The target is a carrier domain-containing protein from Burkholderiaceae.

Target sequence: MKADLRSIISETACLDVPVASLSDTDDLYAVGLSSLGTIRVMLAIEEALGIEIPAELITFDLFQSIESLARMLASLKQDRRTECAPFAAMQRRE

Starting minibinder sequence: MSRKEFKDRLREVADYGEEMIEEILRNAGANGSPEVTKMDLAAVDKEVYEMFQDVIEEAAKSN

Here is the predicted structure of the unmutated complex.
């Protein structure tokens, strides 16, 4: 998750410093994240992760740091590939 | 507002901002003042921010 975010930000946001030099909580706006950059990052996240970020979550604070983006994405996470029946007994009954 | 319309409008805002930035930088290479160039870039960024907020607000109202 955060490694994917760092790659996306590095490719799209054109920050003043390498993303590798940033901690998860460092302020991205302070290192050159522009309004254009926030749009590009948002769209790239949706494309790379196959998600739709609700408009209510798209705030100025969302793009403040890698951590804030990661928290938002964690709140949207769903385990769609996990089967409902972790053991074969449920299939025997049906 | 559909999700496709939402993303299309944001992509249009970003494309507009990128085109304006490229024009400003092209003019800077043609002897623009560094201080005027910084002011022009800041003005574009503010405009992009406002357009971004407008699209977000419209999407939130439609939901």
């Amino acid at each position: 998750m955060k490694a994917d975010l760092r790659s996306i930000i590095s490719e799209t946001a054109c920050l003043d410093v390498p993303v590798a030099s940033l901690s998860d909580t460092d302020d991205l706006y302070a290192v050159g994240l522009s309004s254009l950059g926030t749009i590009r990052v948002m769209l790239a996240i949706e494309e790379a992760l196959g998600i739709e970020i609700p408009a209510e979550l798209i705030t100025f604070d969302l793009f403040q740091s890698i951590e804030s983006l990661a928290r938002m994405l964690a709140s949207l996470k769903q385990d769609r590939r996990t089967e409902c029946a972790p053991f074969a007994a449920m299939q025997r009954r049906e | 507002m559909s999700r496709k319309e939402f993303k299309d409008r944001l992509r249009e805002v970003a494309d507009y901002g990128e085109e304006m930035i490229e024009e400003i930088l092209r003019n800077a290479g043609a002897n623009g003042s560094p201080e005027v160039t910084k002011m022009d870039l800041a003005a574009v960024d503010k405009e992009v921010y406002e357009m971004f907020q407008d699209v977000i607000e419209e999407a939130a109202k439609s939901n």

All structures and binding effects described here were computed, and none was measured.

## Design 1

With E18Q/A60I, predicted affinity increased over the starting binder, and this design became the reference, the best so far and the basis for further mutations. In binder helix 2, Ala60 had only grazed target Ala55, whereas the larger isoleucine packed against target Ala55 and Glu56. In helix 1, Gln18 replaced a salt bridge to target Arg40 with a hydrogen bond, and binder Asp15 lost its bridge to the same arginine. The added packing is a plausible source of the gain, although both mutations arrived together.

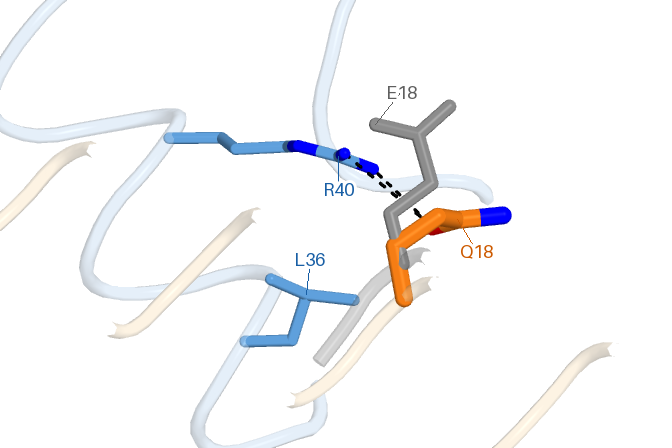
E18Q beside target Leu36 and Arg40, with the old side chain gray, the new one orange and target residues blue. Dashes in these pictures mark polar contacts in a single prediction; a bond that most other predictions lack is treated as absent in the text.

## Design 2

The modelled interface deteriorated with Y49L/I56E, both in helix 2, and the pair was dropped. Binder Leu49 still touched target Phe60, as the tyrosine had, and binder Glu56 kept the isoleucine's contacts with target Ala55 and Ile58. Those partners are nonpolar, so the cost may have come from drawing a carboxylate out of water without a compensating charge.

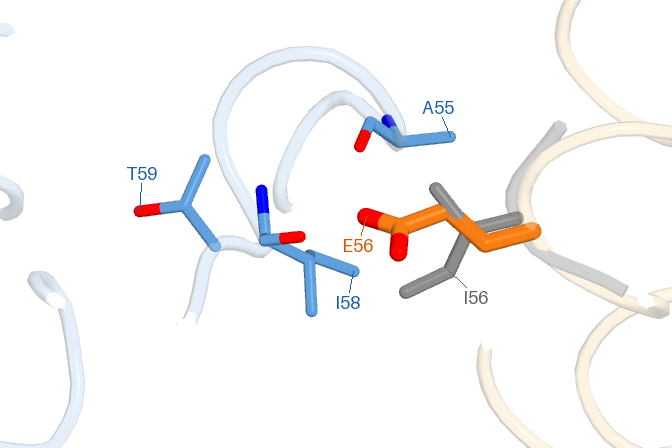
I56E with target Ala55, Ile58 and Thr59.

## Design 3

Q18E/N31G, in helix 1, left predicted affinity about the same, and the reference stood. Binder Glu18 turned the hydrogen bond with target Arg40 back into a salt bridge, and the bridge from binder Asp15 returned. Position 31 made no lasting target contact before or after. Since undoing E18Q mattered so little, A60I probably explained the earlier gain.

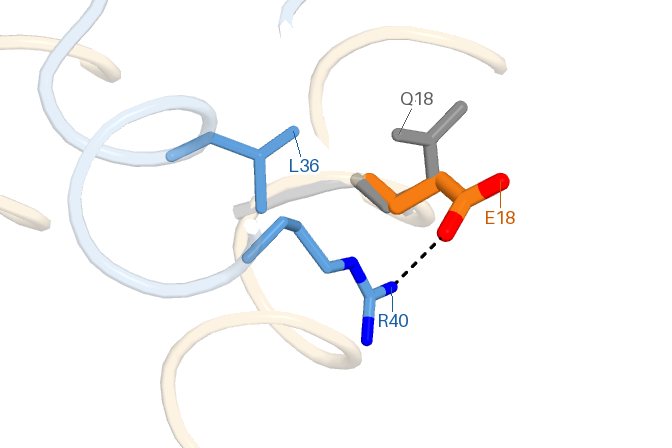
Q18E near target Leu36 and Arg40.

## Design 4

Predicted affinity decreased with the helix 1 mutations R3W/V13I, and neither was kept. Binder Arg3 had formed a salt bridge with target Glu46 and a hydrogen bond to the backbone of target Ile53. Tryptophan lay against target Glu46 and Glu52 but made neither bond, and binder Lys7 also lost its bridge to Glu46. Binder Ile13 met target Ile39 just as valine had, so the lost polar bonds seem the likelier cause.

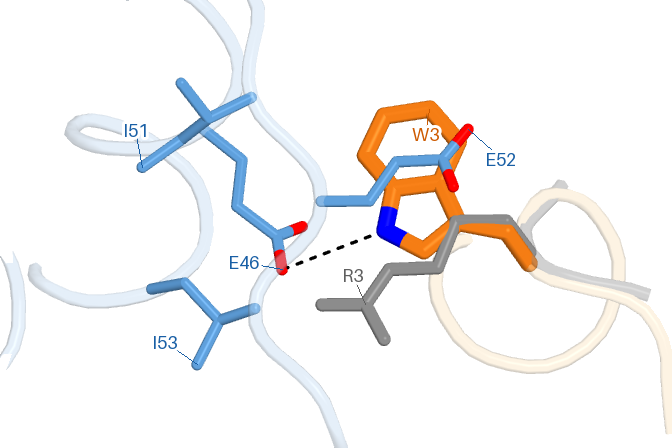
R3W among target Glu46, Glu52 and Ile53, with the old binder superimposed on the new pose.

## Design 5

R3H/Y49G improved the modelled interface, and both mutations joined the reference. Binder His3 gave up arginine's salt bridge and backbone bond, but it hydrogen-bonded to target Glu46 and rested against both Glu46 and Glu52. Gly49 lost the tyrosine's contact with target Phe60 and only brushed target Ser35.

New packing also appeared between binder Phe6 and target Met42, binder Lys7 and target Glu46, and binder Asp45 and target Ser34. The smaller side chains may have let both helices settle more snugly, though their separate contributions were not resolved.

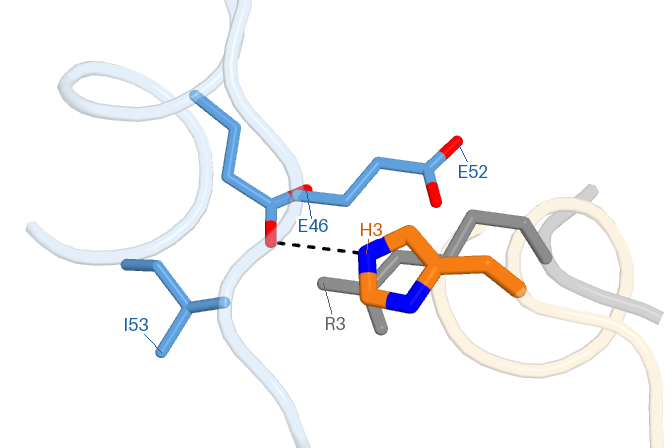
R3H with target Glu46, Glu52 and Ile53.

## Design 6

H3Y/Q53M brought a large decrease in predicted affinity and was discarded. Binder Tyr3 retained histidine's contacts and added packing and a backbone hydrogen bond at target Ile53. In helix 2, Met53 reached target Phe60, where glutamine had lacked a steady partner. Binder Phe6 lost target Met42, but the contacts otherwise did little to explain so large a decline.

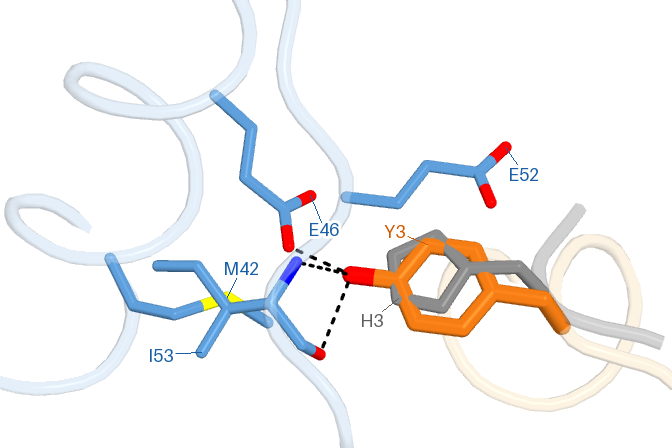
H3Y alongside target Met42, Glu46, Glu52 and Ile53.

## Design 7

With H3Y/K38R, the modelled interface deteriorated, leaving the reference unchanged. Binder Tyr3 again reached target Ile53, while binder Lys7 stopped packing against target Glu46. Position 38, in helix 2, had no stable target contact as lysine or arginine, which puts suspicion on the tyrosine.

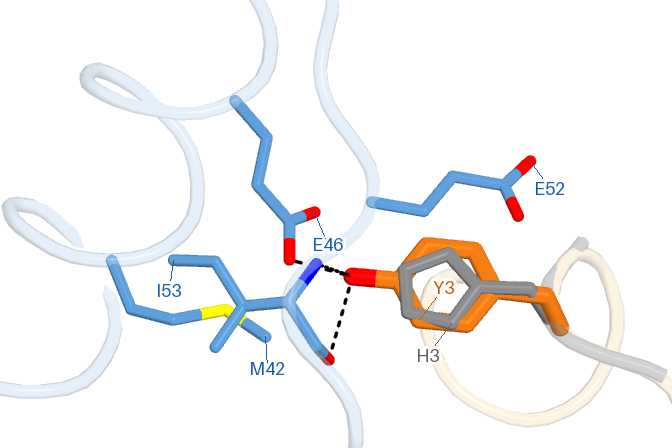
H3Y and the target residues Met42, Glu46, Glu52 and Ile53.

## Design 8

Predicted affinity decreased sharply for H3Y/E58A, which was not retained. Binder Tyr3 made the same extra contacts with target Ile53, and binder position 58, in helix 2, had no steady partner in either form. The contacts did not account for the loss, a reminder that an extra hydrogen bond need not mean a better design.

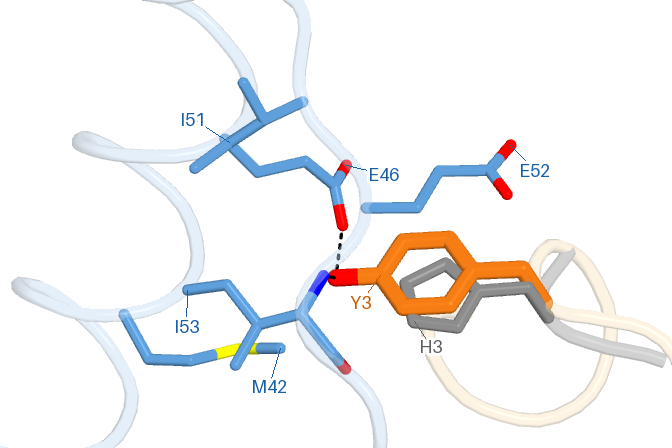
H3Y shown with target Met42, Glu46, Ile51, Glu52 and Ile53.

## Design 9

F6S/F52D made the modelled interface deteriorate severely and was rejected. In the reference, binder Phe6 in helix 1 lay against target Met42, Ala55 and Ile58, while binder Phe52 in helix 2 covered target Thr38, Ile39 and Ile58. The mutant could not be placed reliably on the target, so its contacts were unknown. A small polar residue and an acid were presumably poor cover for this largely hydrophobic surface.

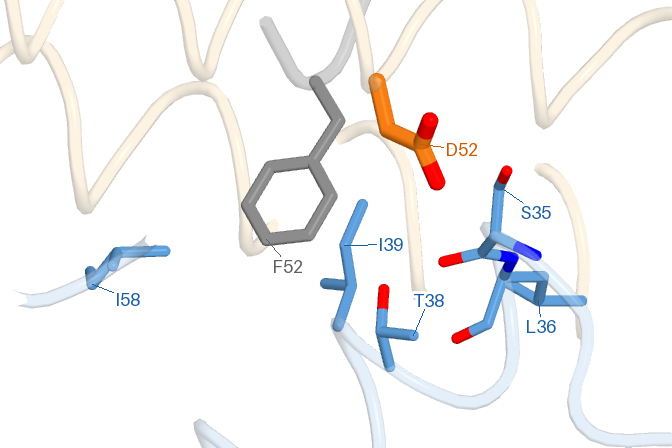
F52D with target Ser35, Thr38, Ile39 and Ile58.

## Design 10

The pair H3Y/I56V decreased predicted affinity, so the reference held. Binder Val56 preserved isoleucine's contacts with target Ala55 and Ile58. Binder Tyr3 added its bond to the backbone of target Ile53, but binder Lys7 lost both packing and salt bridge with target Glu46. The longer ring may have disturbed the arrangement around that glutamate.

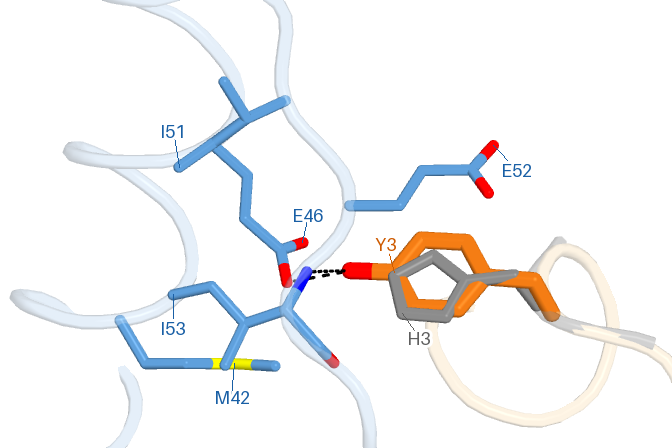
H3Y near target Met42, Glu46, Glu52 and Ile53.

## Design 11

Little changed in predicted affinity with F6M/K7Q, and the mutations were not adopted. Of phenylalanine's target partners, binder Met6 kept only Ile58. Its helix 1 neighbour Gln7 still leaned on target Leu43 and held target Glu46 by a hydrogen bond instead of a salt bridge. New contacts from binder His3 to target Ile53 and from binder Phe52 to target Phe60 may have offset any losses.

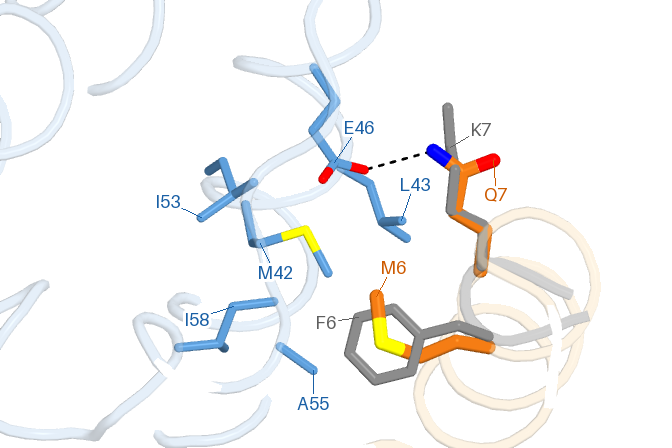
F6M/K7Q with target Met42, Leu43, Glu46 and Ile58.

## Design 12

The modelled interface deteriorated under H3Y/F6M, and the reference stayed. Binder Met6 only skimmed target Met42, Ala55 and Ile58, where phenylalanine had packed, and binder Tyr3 once more engaged target Ile53. Methionine had been tolerated in design 11, whereas tyrosine had fared poorly with every partner mutation, so H3Y was the more probable cause.

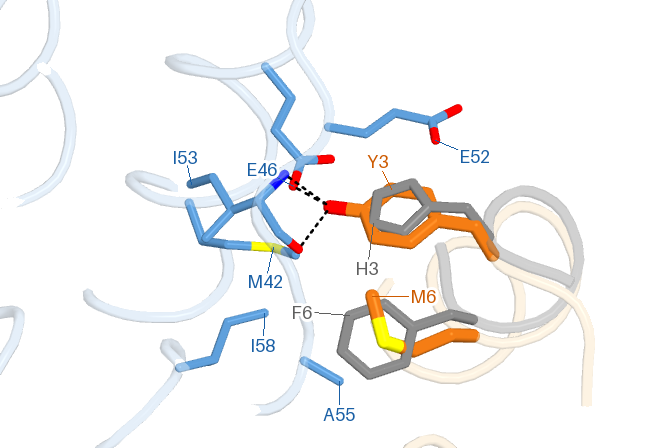
H3Y/F6M among target Met42, Glu46, Ile53, Ala55 and Ile58.

## Design 13

F6E/A59Q left the modelled interface about as favorable as before and was not carried forward. Binder Glu6 lost the ring's hydrophobic packing and put a negative charge near target Glu46. In helix 2, Gln59 packed against target Ala55, which alanine had scarcely reached. Either that contact compensated, or position 6 mattered less than its contacts suggested.

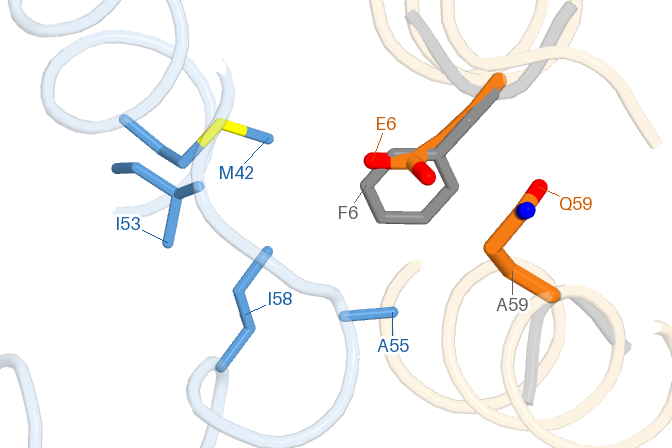
F6E/A59Q beside target Met42, Ile53, Ala55 and Ile58.

## Design 14

A steep decrease in predicted affinity followed G49T/F52G, and both were dropped. Binder Thr49 gained a hydrogen bond to target Ser35, but binder Asp45 lost its packing and a backbone hydrogen bond with that serine. Binder Gly52 kept none of the ring's contacts with target Thr38, Ile39 and Ile58. Leaving that patch uncovered was probably the main cost, although threonine may have contributed.

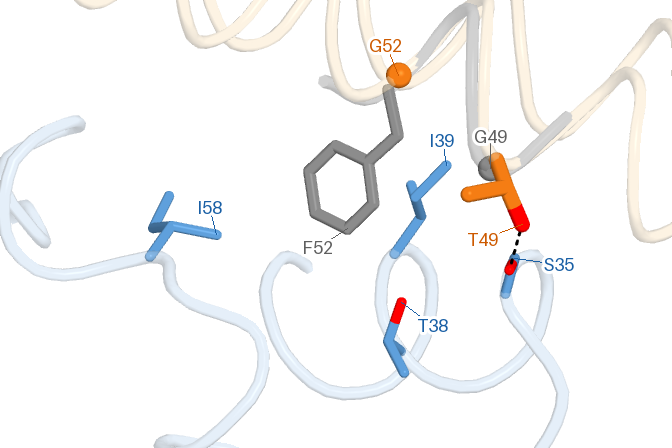
G49T/F52G with target Ser35, Thr38, Ile39 and Ile58.

## Design 15

With F6L/F52W, predicted affinity decreased and the reference was retained. Binder Trp52 kept phenylalanine's partners, hydrogen-bonded to target Thr38 and extended to target Thr59, Phe60 and Phe63. However, binder Leu6 made only glancing contacts, binder Val48 lost target Leu36, and binder Ile56 lost target Ala55. The bulkier ring may have gained its contacts at its neighbours' expense.

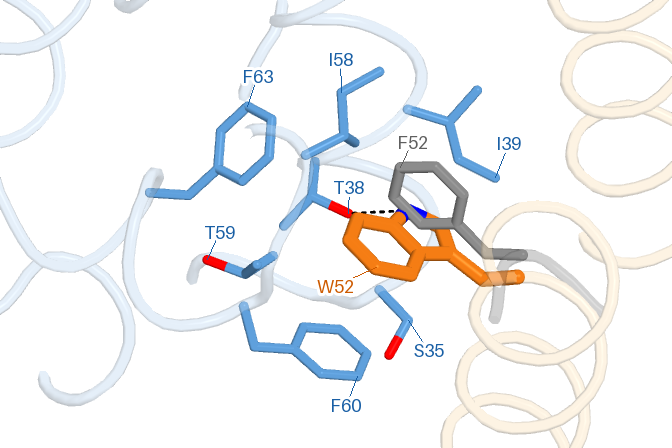
F52W amid target Thr38, Ile39, Ile58, Thr59, Phe60 and Phe63.

## Design 16

Predicted affinity held roughly level with D45N/I56V, which did not replace the reference. In helix 2, binder Asn45 preserved aspartate's hydrogen bonds with target Ser35, though not the one to the backbone of target Leu36. Binder Val56 again met target Ala55 and Ile58. This suggested that hydrogen bonding mattered more than charge at position 45, and that valine had not caused the loss in design 10.

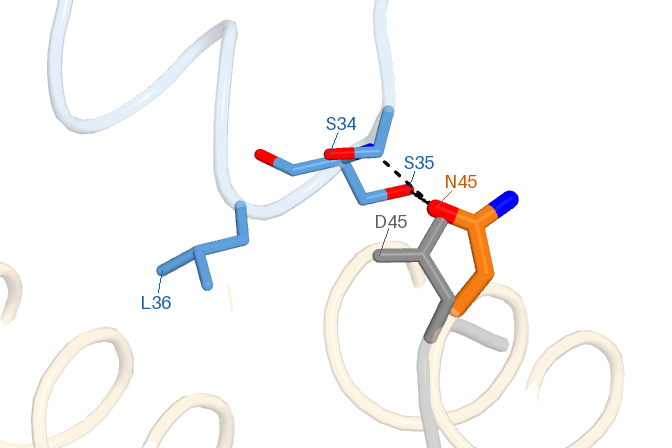
D45N next to target Ser34, Ser35 and Leu36.

## Design 17

H3S/D45Y caused a major deterioration of the modelled interface and was set aside. No dependable binding arrangement emerged, so new contacts could not be assigned. Binder Asp45 had bonded to the backbone of target Ser35 and Leu36 at the start of a helix, a setting that generally suits short hydrogen-bond acceptors. Tyrosine may have been too large there, and binder Ser3 too short to replace histidine at target Glu46.

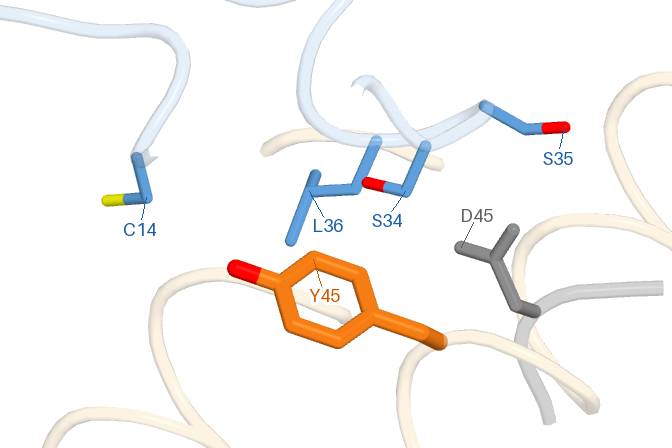
D45Y with target Cys14, Ser34, Ser35 and Leu36.

## Design 18

Predicted affinity decreased greatly with L10Y/F52T, and neither mutation was kept. In helix 1, binder Tyr10 added target Ile39 and Leu43 to leucine's contact with Met42, while binder Phe6 lost that methionine. Binder Thr52 retained only a faint touch on target Ile39. As in design 14, removal of the ring at position 52 was the likely problem.

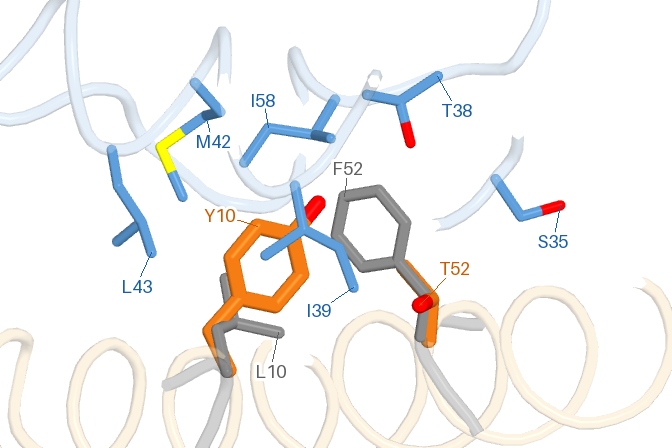
L10Y/F52T near target Thr38, Ile39, Met42, Leu43 and Ile58.

## Design 19

The modelled interface deteriorated markedly with G17Q/I56H, so the reference remained. In helix 1, binder Gln17 packed against target Leu36 and bonded to its backbone, where glycine had hardly made contact. Binder His56 bonded to the backbones of target Ala55 and Ile58 but lost isoleucine's packing on Ala55. Binder His3, Phe6 and Asp45 also lost some packing, so the new polar bonds may have come with a poorer overall fit.

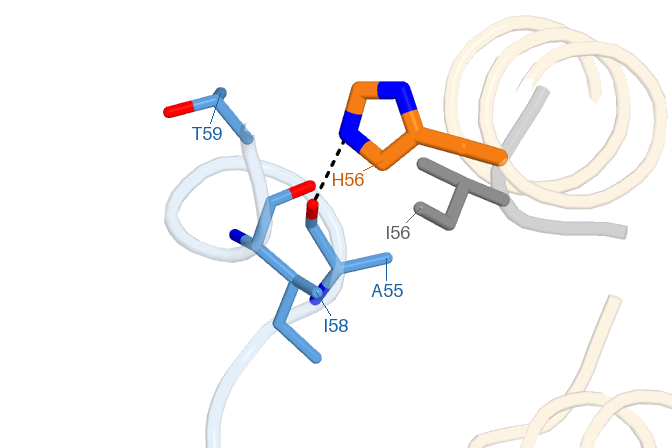
I56H beside target Ala55, Ile58 and Thr59.

## The final design

Design 5 was the best overall. It carried R3H/E18Q/Y49G/A60I, its interface was modelled with confidence, and its predicted affinity was far above that of the starting binder.

Final sequence: MSHKEFKDRLREVADYGQEMIEEILRNAGANGSPEVTKMDLAAVDKEVGEMFQDVIEEAIKSN

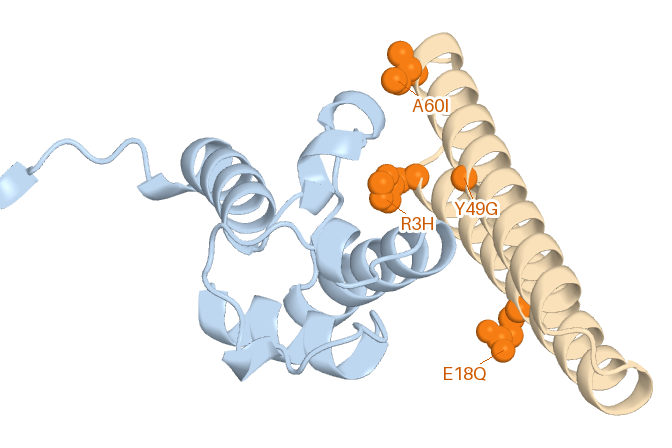
The whole final complex, with the target pale blue, the binder pale orange and side chains that differ from the start as orange spheres.

## What the target wants

The predictions favored a hydrophobic face on binder helix 2: Phe52 over target Thr38, Ile39 and Ile58, isoleucine or valine at position 56 against target Ala55 and Ile58, and Ile60 against target Ala55 and Glu56. On the same helix, they favored aspartate or asparagine at position 45 to hydrogen-bond with target Ser35. Position 49 did not need a large side chain.

On helix 1, the preferred arrangement set His3 and Lys7 against target Glu46, with Leu10 and Val13 on target Met42 and Ile39. Position 6 appeared more tolerant, and salt bridges from positions 7 and 18 seemed replaceable by hydrogen bonds.

The predictions argued against tyrosine or tryptophan at binder position 3, a bulky ring at 45, smaller or larger replacements for Phe52, and charged or polar residues at 56. Because the mutations came in pairs, these preferences remain inferences, best supported for avoiding Tyr3 and keeping Phe52.